# Recognition of a DUF1840 protein by a helical minibinder

A proline set within a helix, next to a phenylalanine, marked the binding site on this DUF1840 domain-containing protein from Burkholderiaceae. Nearby lay a glutamine, an arginine and a strand surface rich in leucine.

Target sequence: MLYKFQCKKSADVLMLEDLTSRIFEILDRPLEARGVFLIEQLPVAIEKLEAAIAEDEKLRKEMLEEKSENKEGSPPKVKHDRLGQRAFPFIQLLKAALANQEMVIWGV

Starting binder sequence: SLLAEFKRKMRLLMGEMALKLEDIGDLERREGADDPKVRAKMARYRKEVRESYAKQAEALTADYLAKLAQ

Co-folded model of the target and the binder:
């Protein structure tokens, strides 16, 4: 499923179910076909996502350092699982919505 | 410079689109690229992604041109 997250003053953010599911797991929130982030929910959501990104980057760094010490030539890919890169448009939407004091909605 | 900032923003935007299209390609392979129903669904997803980023690219370009005219 392709999810579309919207607020009034920012471009829509489109995410496939896999990424959306990862994000909602981080937020401790069940993923439903439609819903809303209330304005008061936005700060904690941003905080949780930023903490998860920091942890993901820490683990990625540790993995790269271990492979560098053992072998060169074929390092593991810290690739499409890079949470910060994948989640960046969504975090920016939440931050913009908070700054503009508006809700974020999905599911039409 | 205005041009350098515009190029940076456009590159980020196109990179985001490329990642989403790559994810759709991966999903298509997982669900069965030979299945006509899967192909039709992925075509809809790609269309939505491309249209969204085309609108954003147009807005970014319009903003840059407006700043040049000041």

All structures and outcomes were computed rather than measured, so every statement about binding is a prediction drawn from a modelled interface.

In the first helix of the 70-residue binder, E16 lay against target P89, L19 and D23 engaged target R86, I24 and L27 touched target L16, and R30 paired with target D18. In the second, Y45 covered target M1, L2 and L16, E48 met target L2 and K4, and Q56 reached target A11. Each mutant was compared with the parent sequence, meaning the best design at that point.

## E16S

With E16S, the modelled interface improved greatly. Serine kept the glutamate's contact with target P89 and added a hydrogen bond to the backbone of target Q85. The binder shifted, bringing its K9 onto target F88 and its L12 onto target Q85 and F88, while giving up some packing on target M1, L2 and L16. The smaller side chain probably let the helices settle together. This mutant became the parent sequence.

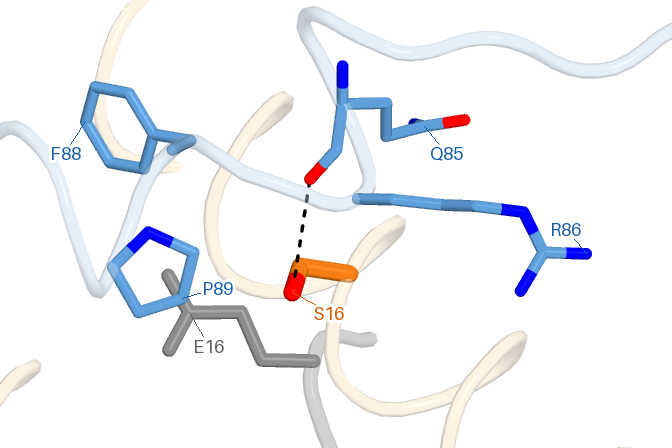
E16S beside target Q85, R86, F88 and P89, with the old side chain gray, the new one orange and target residues blue. In every panel, a dashed line is a polar contact in that particular model; the discussion ignores those that don't recur across predictions.

## Y45I

The second-helix substitution Y45I was predicted to be harmless. Tyrosine had spanned target L2 and L16, whereas isoleucine reached only L2, and a salt bridge from binder D23 to target K79 disappeared. A branched hydrophobe apparently sufficed, but it offered no advantage and tyrosine stayed.

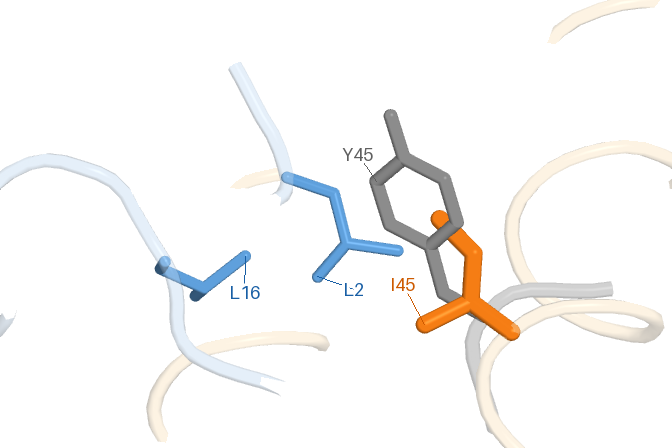
Y45I with target L2 and L16.

## Y45A

Y45A made the modelled interface deteriorate sharply. Without the ring that had covered target L2 and L16, the binder could not be placed reliably. Since isoleucine was tolerated, the likely requirement was nonpolar bulk, more than a methyl group could supply.

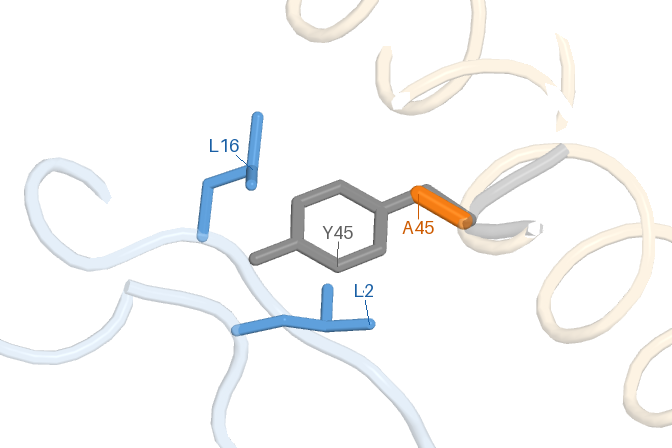
Y45A laid onto the parent's pose, near target L2 and L16.

## D23W

D23W, in the first helix, was predicted to be very harmful. Aspartate had formed salt bridges with target K79 and R86, and the mutant had no dependable binding position. Lost charge, added bulk or both may have been responsible.

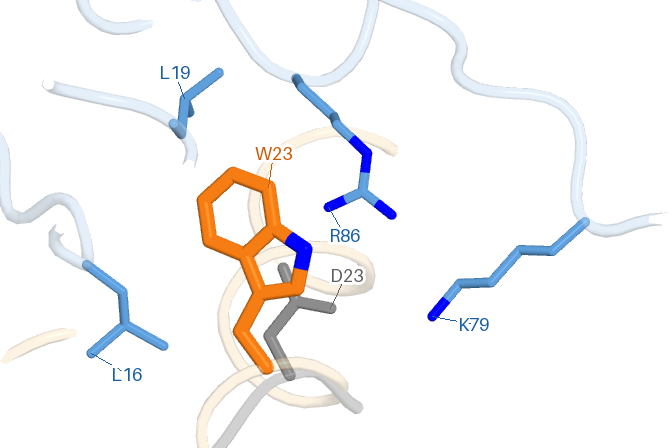
D23W superimposed on the parent's pose, with target L16, L19, K79 and R86.

## L13V

A large deterioration of the modelled interface followed L13V. Valine still touched target F88, and binder I24 regained target L16, but binder L12 and S16 lost their contacts with target Q85. The shorter, beta-branched side chain may have changed how the first helix was seated.

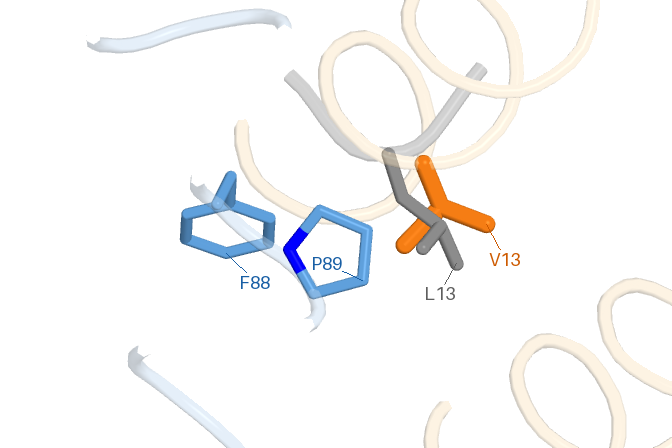
L13V next to target F88 and P89.

## K9E

The charge reversal K9E left the modelled interface essentially unchanged and was not retained. Both residues leaned on target F88, which suggested that the contact used their methylene groups and depended little on the terminal charge.

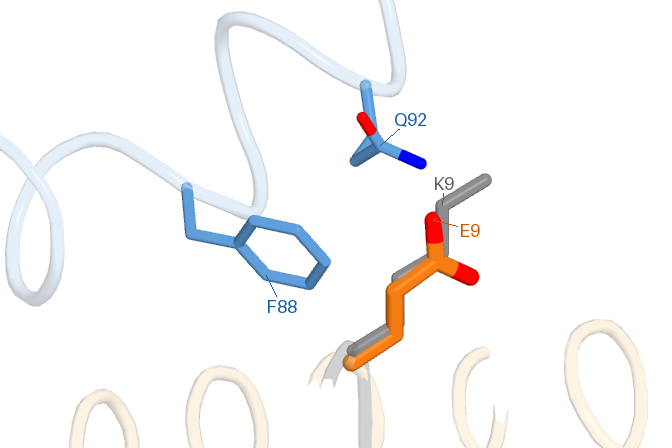
K9E with target F88 and Q92.

## K55I

K55I was predicted to be neutral. At this second-helix position, isoleucine rested against target A11 as lysine had, while binder D23 lost its bridge to target K79. Extra hydrophobicity brought no evident benefit, and lysine remained.

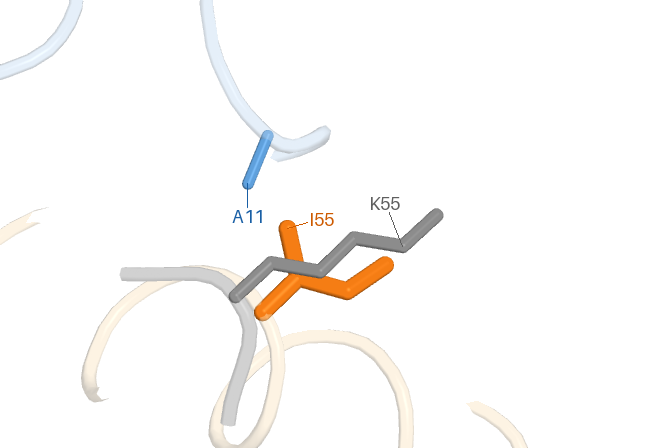
K55I beside target A11.

## D26I

The modelled interface deteriorated with D26I. Aspartate had paired with target K79, but isoleucine found no lasting partner. Binder D23 also lost that lysine, and binder S16 lost its hydrogen bond to target Q85, so removing the acid may have loosened polar contacts along the first helix.

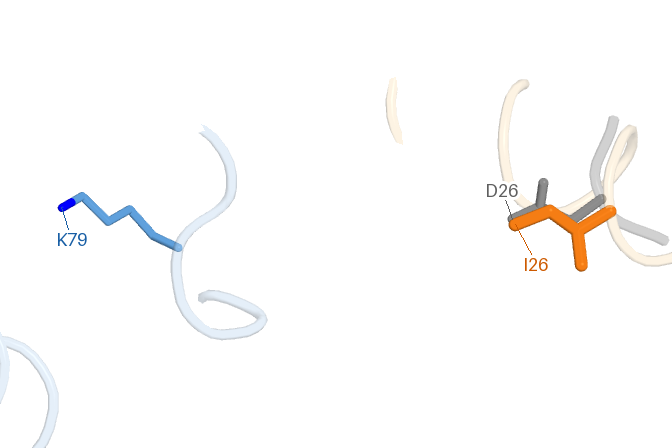
D26I near target K79.

## S16F

S16F was predicted to be strongly harmful. Phenylalanine lay against target F88 and P89 but could not make serine's hydrogen bond to target Q85. Binder K9 and L12 came away from the target helix, and new contacts from binder I24 to target L16 and binder Y45 to target M1 did not compensate. The ring seemed to act as a wedge.

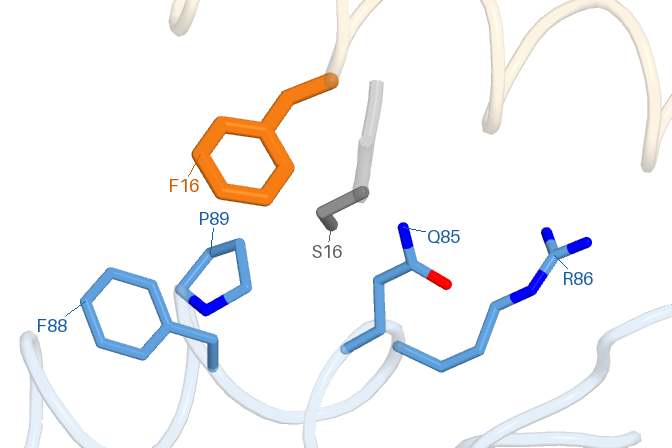
S16F among target Q85, R86, F88 and P89.

## S16Y

With S16Y, the modelled interface deteriorated severely. Serine had fitted against target Q85 and P89, whereas tyrosine yielded no trustworthy arrangement of the complex. Its hydroxyl was no substitute for serine's, presumably because the ring took too much room.

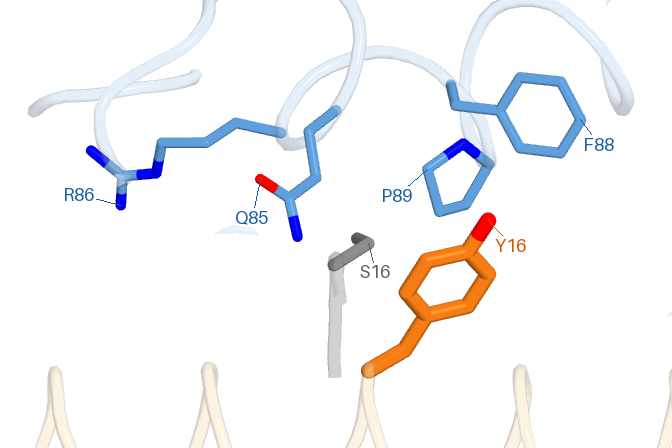
S16Y placed on the parent's pose, with target Q85, R86, F88 and P89.

## L19D

L19D was predicted to be helpful. Leucine had rested on target Q85 and R86. Aspartate kept touching R86, hydrogen-bonded to Q85 and formed a salt bridge with target R82, and the backbone of binder G15 also bonded to Q85. An acid apparently suited this polar, basic patch well enough to outweigh losing the binder's S16 hydrogen bond and its D23 and D26 bridges to target K79. The substitution joined E16S in the parent sequence.

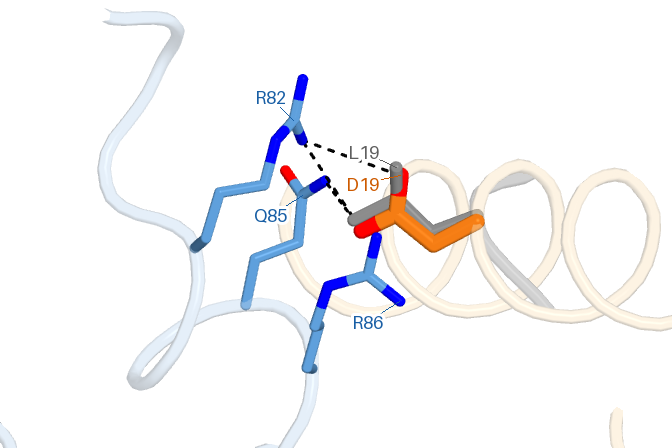
L19D with target R82, Q85 and R86.

## K20M

K20M improved the modelled interface and was carried forward. Lysine had touched target L14 and hydrogen-bonded to its backbone. Methionine gave up that bond but stretched along target L14, M15 and L16. A flexible, uncharged side chain probably matched this nonpolar strand better, avoiding the cost of partly burying a charge.

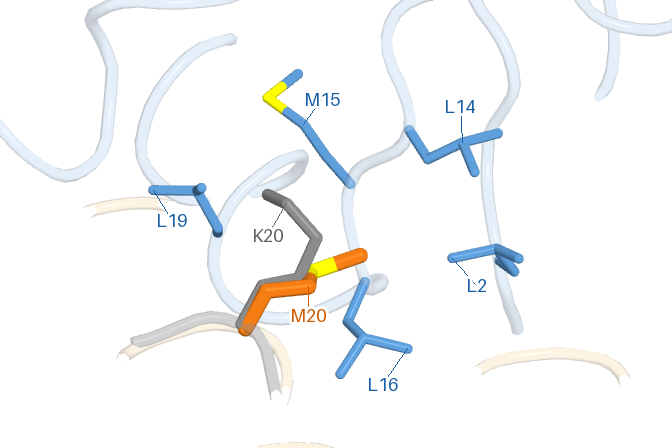
K20M beside target L2, L14, M15, L16 and L19.

## M20I

M20I made no appreciable difference to the modelled interface. Isoleucine retained target L16 but not L14 or M15, implying that hydrophobic character mattered more than methionine's reach. The parent sequence kept methionine.

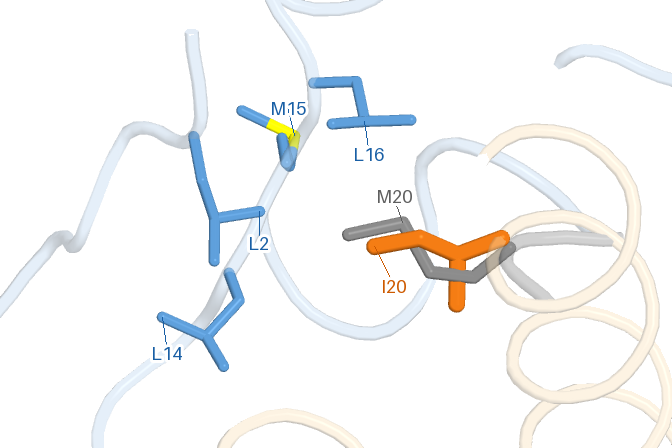
M20I with target L2, L14, M15 and L16.

## R30K

R30K was predicted to be harmless but was not adopted. Arginine, late in the first helix, had only grazed target D18, and lysine made no persistent contact. There was apparently little to lose, although binder K55 picked up target A11.

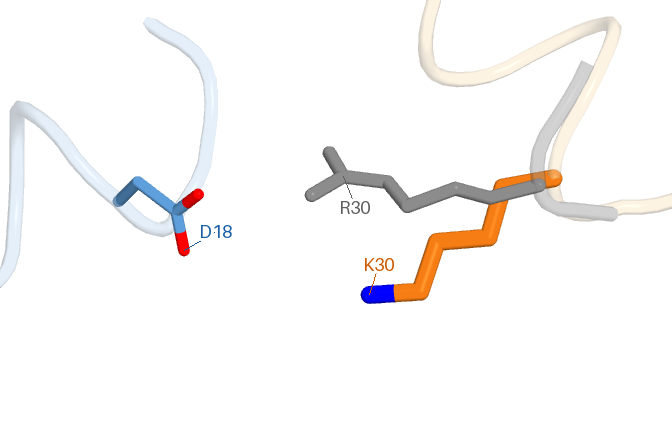
R30K near target D18.

## A66E

The modelled interface held steady with A66E. Near the end of the second helix, neither residue engaged the target, and alanine was kept.

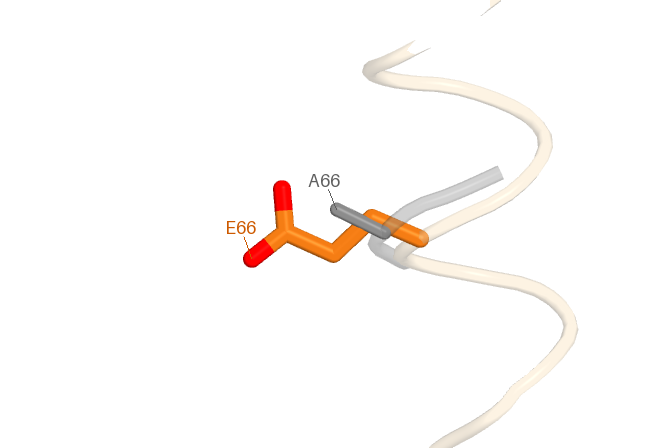
A66E, with no target residue close enough to draw.

## G15D

G15D was predicted to be harmful. Glycine's backbone hydrogen bond to target Q85 gave way to simple packing against that residue. Adding a side chain probably prevented the close approach that the bond required.

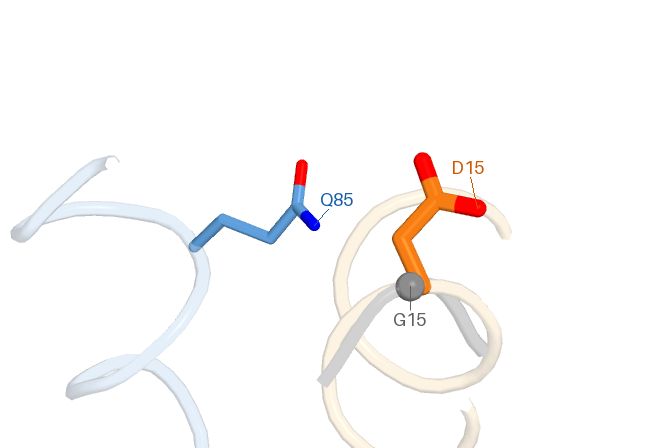
G15D beside target Q85.

## L27A

L27A neither improved nor worsened the modelled interface. Leucine had merely brushed target L16, which may explain why losing that contact mattered so little. The parent sequence was unchanged.

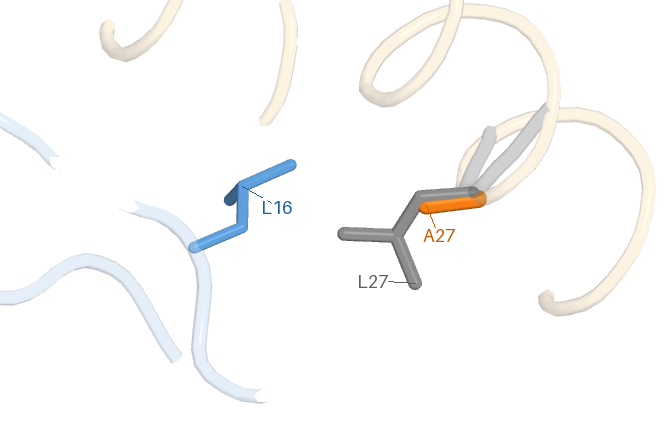
L27A with target L16.

## M42Y

The prediction for M42Y was neutral, and methionine stayed. Neither residue at this second-helix position held a contact with the target. Binder I24 and L27 settled against target L16 without evident benefit.

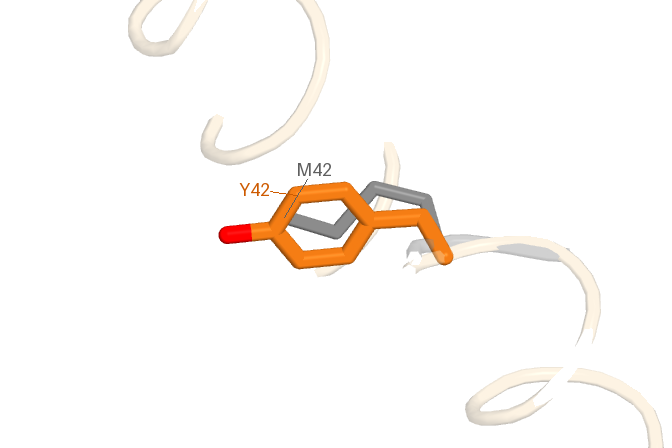
M42Y, with no target residue near enough to show.

## S16I

S16I caused a steep deterioration of the modelled interface. Isoleucine touched target Q85 as well as P89, but binder G15 and D19 lost their hydrogen bonds to Q85, and D19 exchanged packing on target R86 for target H80. Serine's own hydrogen bond was already absent from this parent, so its small size was the likelier advantage.

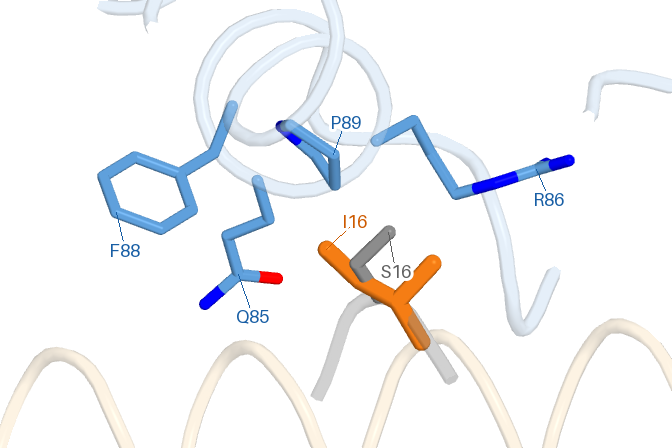
S16I among target Q85, R86, F88 and P89.

## E16S, L19D and K20M together

The best design carried E16S, L19D and K20M. Its interface was modelled with confidence and predicted to be far better than that of the starting binder.

Final binder sequence: SLLAEFKRKMRLLMGSMADMLEDIGDLERREGADDPKVRAKMARYRKEVRESYAKQAEALTADYLAKLAQ

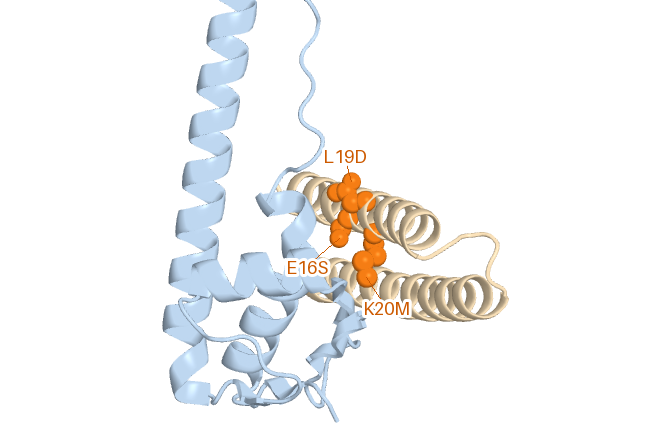
The final complex, with the target pale blue, the binder pale orange and the side chains from E16S, L19D and K20M as orange spheres.

## What the target asked of a binder

The predictions favored a first helix seated closely against target Q85, F88 and P89. That meant glycine at binder position 15, a small residue such as serine at 16, and leucines at 12 and 13 against the phenylalanine. Acids were favored at binder positions 19 and 23, and both paired with target R86 in the final model.

On the target's strands, the predictions favored substantial hydrophobes: methionine or isoleucine at binder position 20, and tyrosine or isoleucine at 45. Binder E48 paired with target K4, S52 met target D12 and L14, and Y53 touched target P89, though these binder positions were never varied. Binder positions 9, 27, 30, 42, 55 and 66 tolerated the substitutions tried.

The changes predicted to be worth avoiding were bulk at 16, aspartate at 15, valine at 13, tryptophan at 23, alanine at 45 and, at least while D26 paired with target K79, isoleucine at 26.